Fitting an antibody to the S1 domain of initiation factor 2 alpha

How does a binder cover a surface where arginines and lysines lie close to aromatic rings and acidic side chains? Charged groups give up water when they meet, and rings need room to pack. That is the problem posed by the S1 motif domain of translation initiation factor 2 subunit alpha from Methanothermobacter thermautotrophicus.

Target: GELVVGTVHKVLNYGAFATLEEYPGKEAFIHISEVSSGWVKNIRDFVRENQKIVARVLRVNPRKGHVDVSMK

Starting antibody Fv: VH: QVQLVESGGGVVQPGRSLRLSCAASGFTFSDYDMHWVRQAPGKGLEWVAVIFYDGSNKYYTDSVKGRFTISRDNSKNTLYLQMNTLRAEDTAVYYCARDDDDYDEDGYIGTLVWGKGTTVTVSS VL: DIQMTQSPSSLSASVGDRVTITCRASQSIINLLNWYQQKPGKAPKLLIYAASKLESGVPSRFSGSGSGTDFTLTISSLQPEDFATYYCQQLTPRSGTFGGGTKVEIK

The two are predicted to dock like this:
């Protein structure tokens, strides 16, 4: 549930990956359903590579080692 | 081999409570988000609730909010559904399901691995 | 909320027929759609994930296609064991939605 600051480095049609300033060496994943509270037709309307973001931690993905986050 | 075995179903009167359990084996239970999905007799599948792997976050379909509570005990590899104020429309087979989330460059894999189901009948 | 509209609700076909089932989402879900098979008295079984990817152990006569809002499950040559109800499904970290189901009966 904590807020973190990250920088997006890869955008895919189903989500985006970002580095986390507060947790160097960890990677965050933002599912497309978590990039906005509203309708998302194209993820790239909401996130771009090199964009700084603020997101809330949903969980640490134990099987992938990624931090799943939400921009909602 | 993954196994999910639900129990605790039965026949209860409207307004009463029932607690379902789902015993998990064959995998590291604490690594997975878990769901409940139900199916009324002769009807389709309806998602009910999800609980995250560490028990921190819980989400529900609107028709059960305030009446049902999803929970888990990772030391016992068990998922629970506490169902209060039961109504006739809650009559269904209830399935426990493991969230097999995965992702790669081709897509996101958000699929379910299902238990055997337990039947809840809410009847006068 | 995303609505999933599945059609037809039921169909009858002969062994060997090509069967096509459709699922329409009320808004784009890209390729985040799964297909499940459910036989009477049994839990659902995953067939297709990410709209078009075949789950391990599922016969190649099953295929999926589509993206955005319109999706199709195809059985290229119906077999007796394919008598079942089929569901499309979308799952996010916080919720899930199923289509209404398509019952396939073999003549």

All structures and binding changes here are computed, and none is measured at the bench. Binder residues are marked HC (heavy chain) or LC (light chain), and unmarked residues belong to the target. Numbering runs sequentially along each chain, without an antibody scheme. Each candidate is compared with the baseline, the best design so far.

1. HC F52 packs against target L58 and R59, while LC R94 forms a salt bridge with E34 and a hydrogen bond to S70. Does HC F52W/LC R94L gain affinity? Prediction: no, affinity falls sharply. No reliable pose emerges. Leucine cannot make those polar contacts and tryptophan may crowd its site, but the effects cannot be separated.

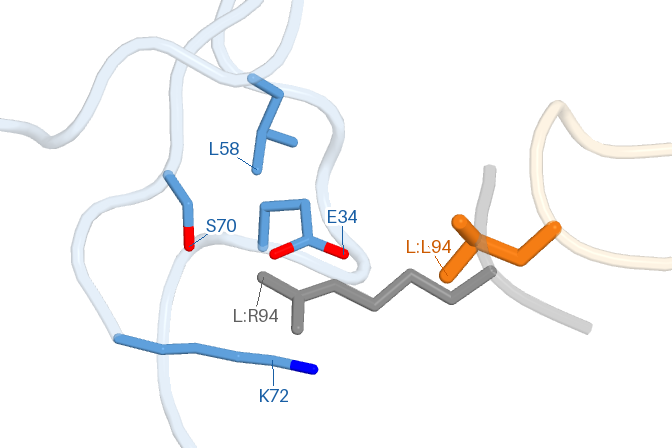
LC R94L near target E34, S70 and K72, with the old side chain gray, the new one orange and target residues blue. Here and below, any dashes link polar atoms that lie close in one sampled model; the text goes by what most predictions agree on, which may be fewer bonds.

2. HC G107, in CDR-H3, only grazes target Y14. Does HC G107F make the antibody bind better? Prediction: no, binding stays about the same. The residue now hydrogen bonds to Y14 through the backbone, with no evident benefit, so glycine stays.

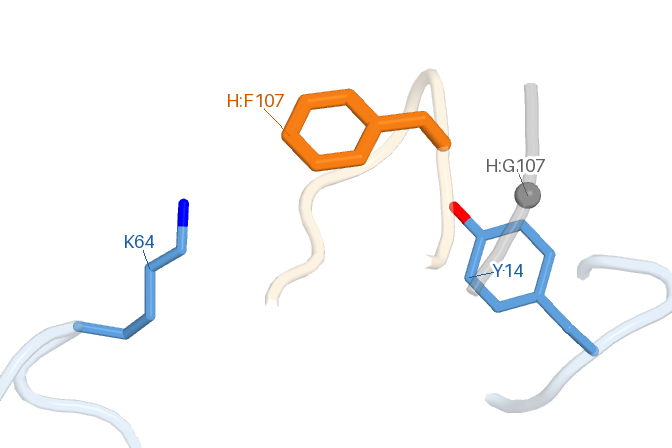
HC G107F with target Y14 and K64.

3. HC D33, in CDR-H1, forms a salt bridge with target R59, which HC F52 also touches. Does HC D33G/F52Y hurt binding? Prediction: yes, binding suffers badly. The complex has no dependable pose. Glycine may leave a gap beside R59, or the added hydroxyl may fit poorly.

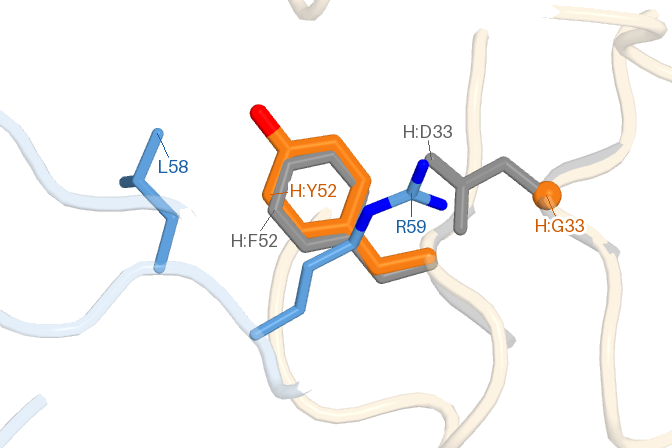
HC D33G/F52Y laid onto the baseline pose, with target L58 and R59.

4. HC D106 has no steady target contact, whereas LC T92, in CDR-L3, rests against H31 and S33. Does HC D106E/LC T92G leave affinity intact? Prediction: no, affinity drops. HC E106 just brushes Y14, LC G92 scarcely reaches H31, and LC R94 stops packing against E34. Losing the threonine plausibly loosens CDR-L3, though neither replacement is tested alone.

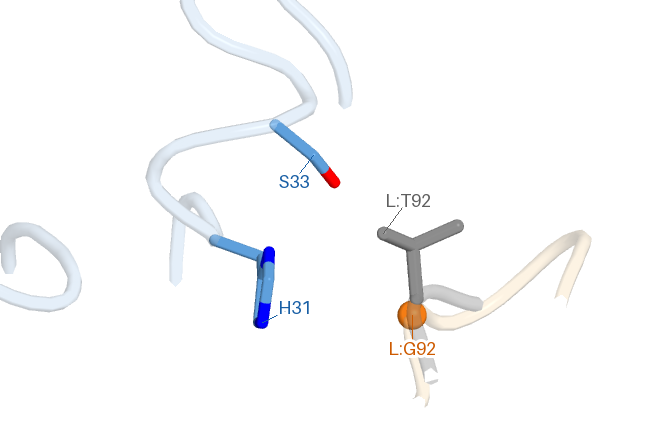
LC T92G with target H31 and S33.

5. LC L32, in CDR-L1, lies against target Y14. Would LC L32Y give a better binder? Prediction: no, a far worse one. Its position on the target becomes uncertain. A tyrosine ring is probably too large or rigid for the space leucine fills.

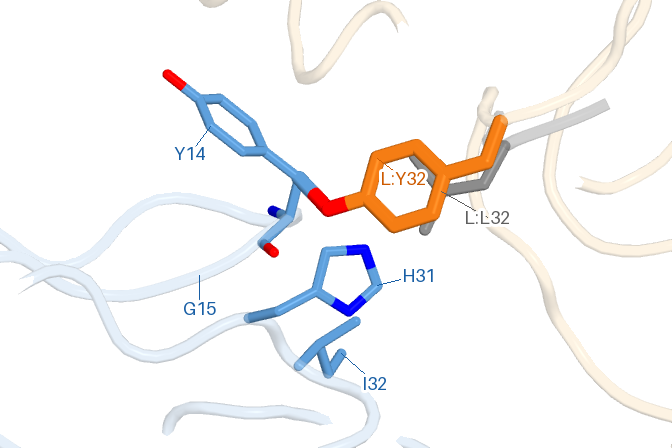
LC L32Y with target Y14, H31 and I32.

6. HC S56, in CDR-H2, makes no lasting contact with the target. Is the binder stronger or weaker with HC S56R? Prediction: neither, it is comparable. Arginine finds no steady partner either, which suggests a position outside the working interface. Serine stays.

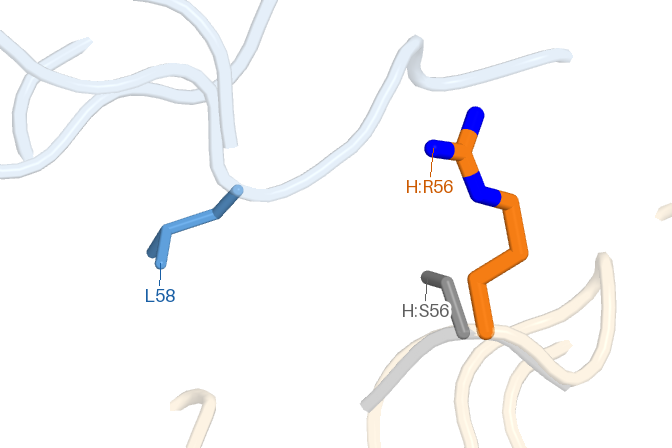
HC S56R with target L58.

7. HC D101, in CDR-H3, forms salt bridges with target R59 and R63, hydrogen bonds to N61 and makes a backbone hydrogen bond with R63. It also sits near the like charge of D68. Does HC D101I raise affinity? Prediction: no, it reduces affinity. No trustworthy pose results. Pairing with the arginines apparently matters more than escaping D68.

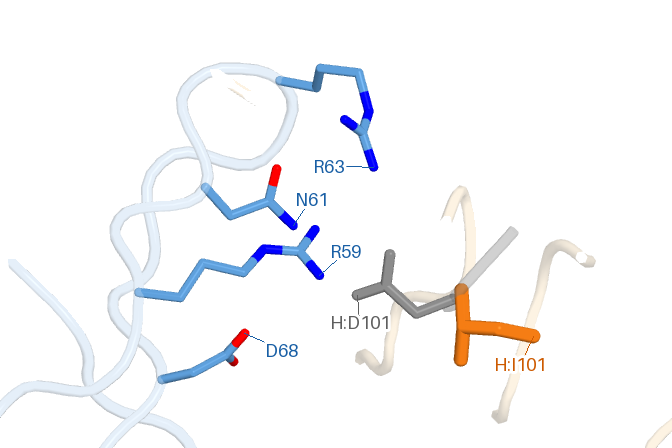
HC D101I with target R59, N61, R63 and D68.

8. Next along the loop, HC D102 packs against target K64 and forms a salt bridge with it. Does HC D102K improve binding? Prediction: no, it binds worse. The pose is unresolved, and repulsion between the two lysines is a likely cause.

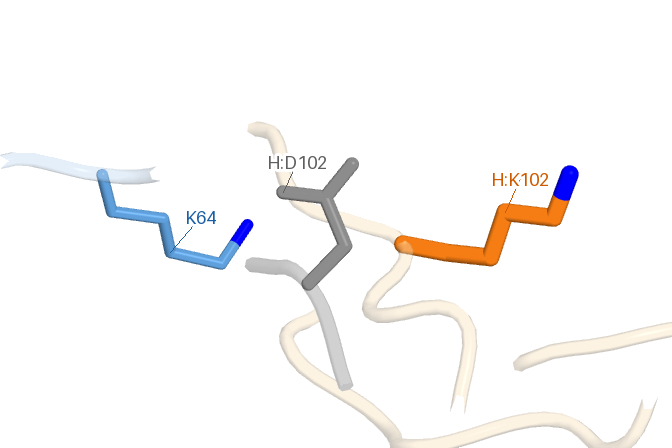
HC D102K with target K64.

9. HC Y103 nestles among target Y14, F17, F29, K64 and H66. Is HC Y103W harmful to binding? Prediction: yes, binding suffers. Tryptophan keeps only the packing against F29, and HC Y108 loses its packing against Y14. The larger ring seems unable to settle where tyrosine does, disturbing the loop around it.

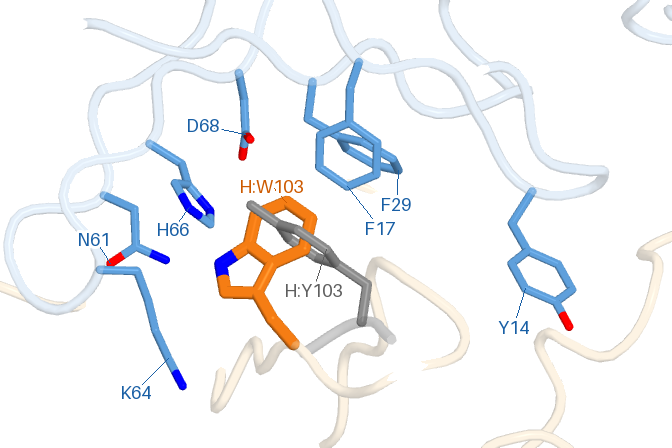
HC Y103W with target Y14, F17, F29, K64 and H66.

10. HC D101 pairs with target R59 and R63, and HC D106 has no regular partner. Is affinity unchanged by HC D101E/D106E? Prediction: no, affinity increases, and this candidate becomes the baseline. HC E101 keeps the R59 salt bridge and backbone bond to R63, but gives up the R63 salt bridge and N61 bond. HC E106 grazes Y14. Nearby, HC E105 now packs against F17, though close to acidic E27, and HC Y108 hydrogen bonds to H31. The longer acids may let CDR-H3 settle better, but neither can take sole credit.

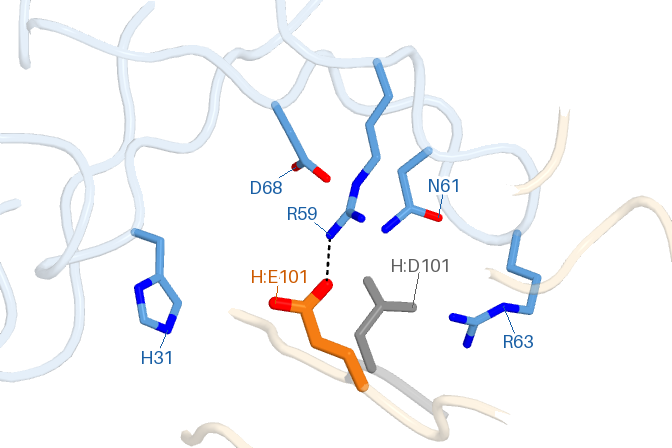
HC D101E with target R59, N61, R63 and D68.

11. HC E101 pairs with target R59, and HC G107 now has a backbone hydrogen bond with Y14. Would HC E101I/G107D make a better binder? Prediction: no, a worse one. The backbone bonds to R63 and Y14 survive, but the R59 salt bridge goes. HC Y103 loses its N61 bond and K64 packing, while HC E105 gains a salt bridge with K10. Candidate 7 makes isoleucine the likelier culprit, without clearing the aspartate.

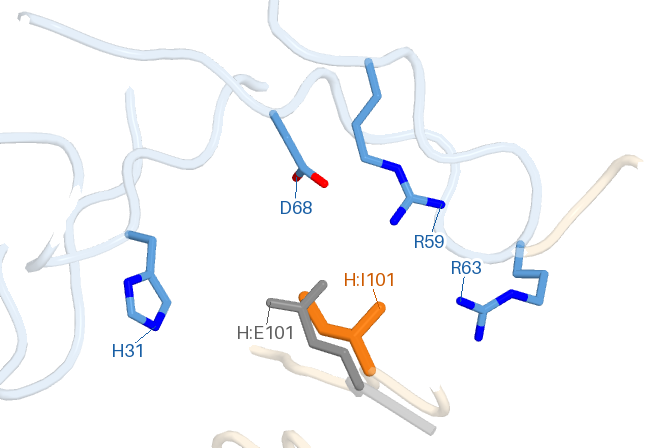
HC E101I with target R59, R63 and D68.

12. HC E101 meets target R59 through a salt bridge and R63 through a backbone bond. Does HC E101G make the binder stronger or weaker? Prediction: much weaker. No convincing pose remains. Glycine removes the charge and adds flexibility, and both may unsettle CDR-H3.

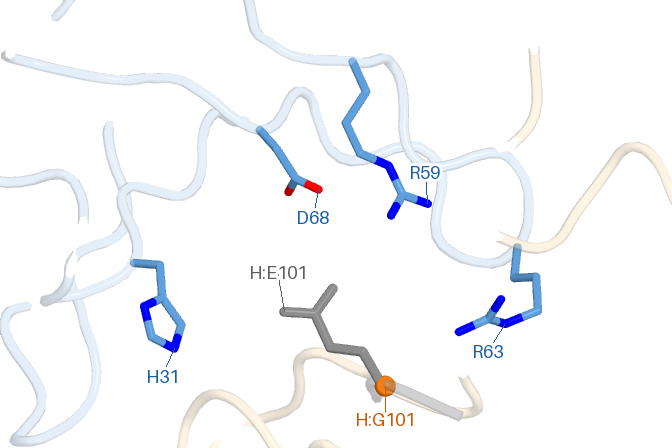
HC E101G with target R59, R63 and D68.

13. HC D33 also forms a salt bridge with target R59. Is HC D33Y a gain-of-affinity replacement? Prediction: no, affinity falls steeply. The antibody cannot be placed with confidence. Charge and size both change, and the ring may be too bulky to fit beside R59.

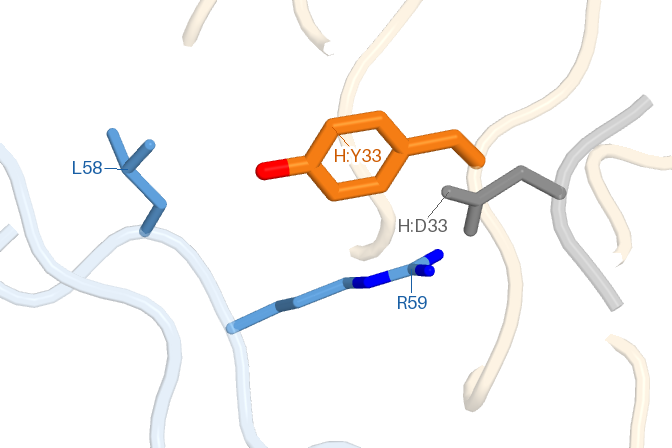
HC D33Y with target L58 and R59.

14. HC D102 holds its salt bridge with target K64. Does HC D102Y help the antibody bind? Prediction: no, binding is about the same, and aspartate stays. Tyrosine only skims K64 and HC Y103 loses its N61 bond, while HC E105 pairs with K10. The K64 bridge looks dispensable, perhaps offset by the new pair, so candidate 8 probably suffers from its positive charge.

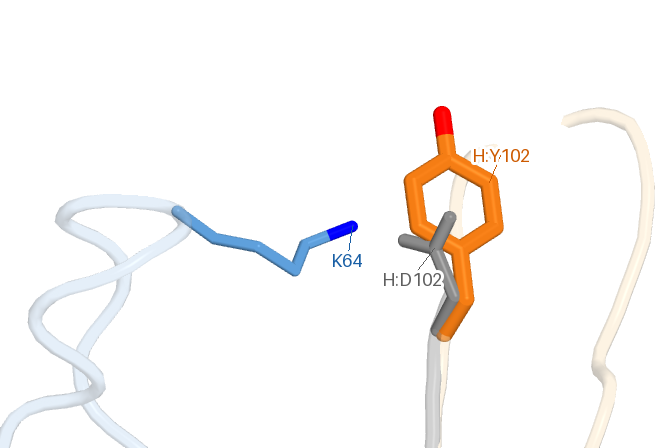
HC D102Y with target K64.

15. HC G107 contacts target Y14 through a backbone hydrogen bond. On the present baseline, does HC G107F hurt binding? Prediction: no, it helps, and it is carried forward. The bond persists, HC E106 gains its own backbone bond with Y14, and HC Y103 stops packing against K64. Phenylalanine may restrain the loop in a useful shape. Since it is neutral in candidate 2, the benefit appears to depend on HC D101E/D106E.

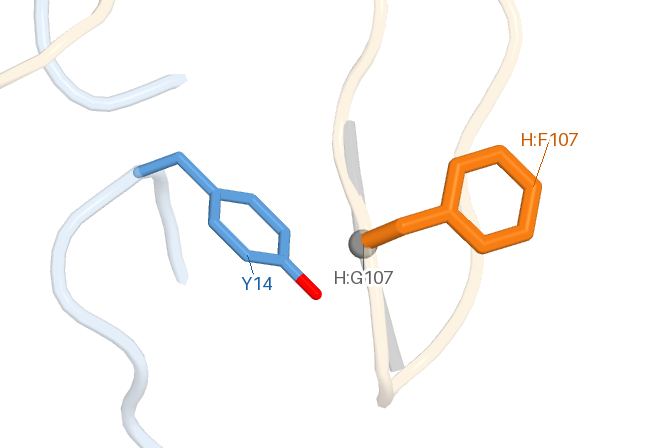
HC G107F with target Y14.

16. HC D33 pairs with target R59. HC Y103 packs against F17, F29 and H66, hydrogen bonds to N61 and D68, and has a backbone bond with K64. Does affinity survive HC D33E/Y103R? Prediction: no, it drops heavily. No pose can be trusted. Arginine probably fills the aromatic site poorly, and glutamate may be too long, but their shares are unknown.

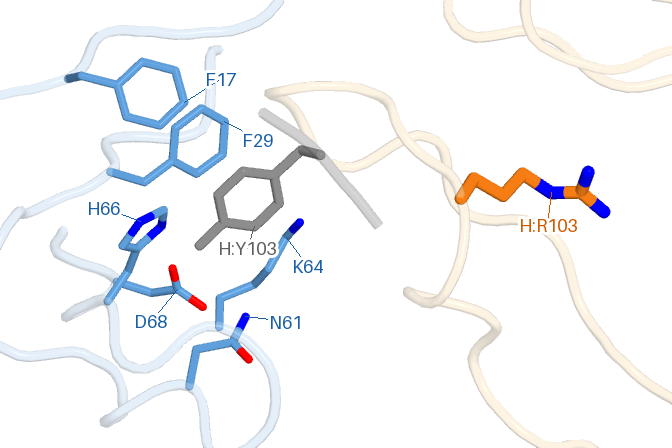
HC Y103R laid onto the baseline pose, with target F17, F29, N61, H66 and D68.

17. The contact made by HC D33 is still its salt bridge with target R59. Would HC D33V yield a better binder? Prediction: yes, a better binder, which becomes the baseline. Valine packs against R59. HC Y53 exchanges its hydrogen bond to the V60 backbone for packing against N61, and HC Y103 regains its K64 packing. With HC E101 available to pair with R59, a compact nonpolar group may fit here without the cost of stripping water from a second acid. That would also make size the likelier trouble with tyrosine.

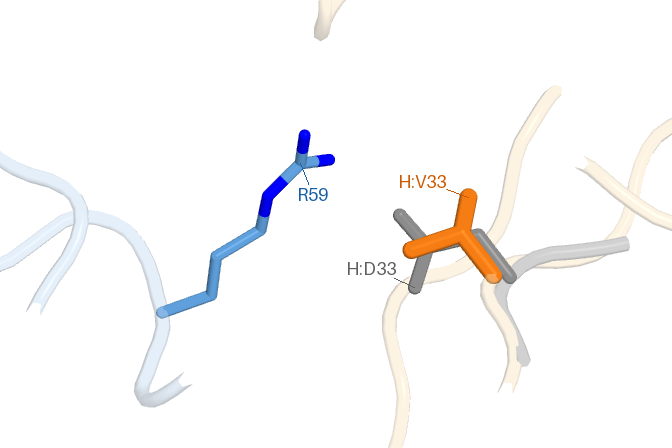
HC D33V with target R59.

18. HC E101 pairs with target R59, while HC Y108 packs against Y14, F29 and H31 and hydrogen bonds to H31. Is HC E101K/Y108G stronger or weaker? Prediction: far weaker. Lysine has no steady contact, glycine makes only a backbone bond with H31, and HC Y103 loses its K64 packing. Reversing a charge beside arginines and removing a well-packed ring could each contribute.

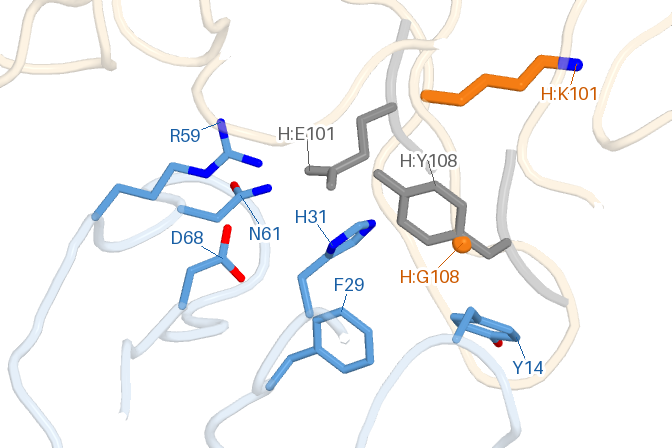
HC E101K/Y108G with target Y14, F29, H31, R59 and D68.

The best design is candidate 17, which carries HC D33V/D101E/D106E/G107F and the original LC. It is predicted to bind far better than the starting antibody, with a confidently modelled interface.

Final design: VH: QVQLVESGGGVVQPGRSLRLSCAASGFTFSDYVMHWVRQAPGKGLEWVAVIFYDGSNKYYTDSVKGRFTISRDNSKNTLYLQMNTLRAEDTAVYYCARDDEDYDEEFYIGTLVWGKGTTVTVSS VL: DIQMTQSPSSLSASVGDRVTITCRASQSIINLLNWYQQKPGKAPKLLIYAASKLESGVPSRFSGSGSGTDFTLTISSLQPEDFATYYCQQLTPRSGTFGGGTKVEIK

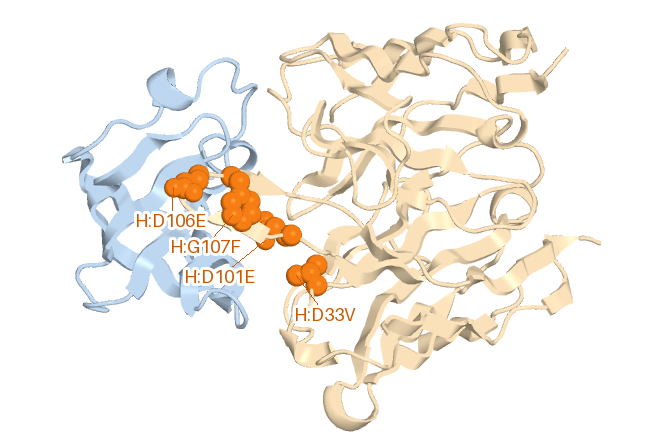
The final complex, with the target pale blue, the binder pale orange and the side chains that differ from the start as orange spheres.

What does this target want? At its basic patch, the predictions favor an acid at HC 101 to pair with R59, and compact valine at HC 33 to pack against the same arginine. HC F52 and HC Y53 cover the adjoining strand. Opposite K64, HC 102 accepts aspartate or tyrosine.

At the aromatic patch, they favor tyrosine at HC 103 against F17, F29 and H66, and leucine at LC 32 against Y14. With glutamates at HC 101 and 106, phenylalanine is preferred at HC 107, in a stretch that holds Y14 through backbone bonds. HC Y108, LC T92 and LC R94 engage the region around H31, S33 and E34 and look worth keeping, although each is changed only alongside another residue.

The predictions disfavor larger rings at HC 33, HC 103 and LC 32, isoleucine or glycine at HC 101, and positive charge facing the target's basic patch.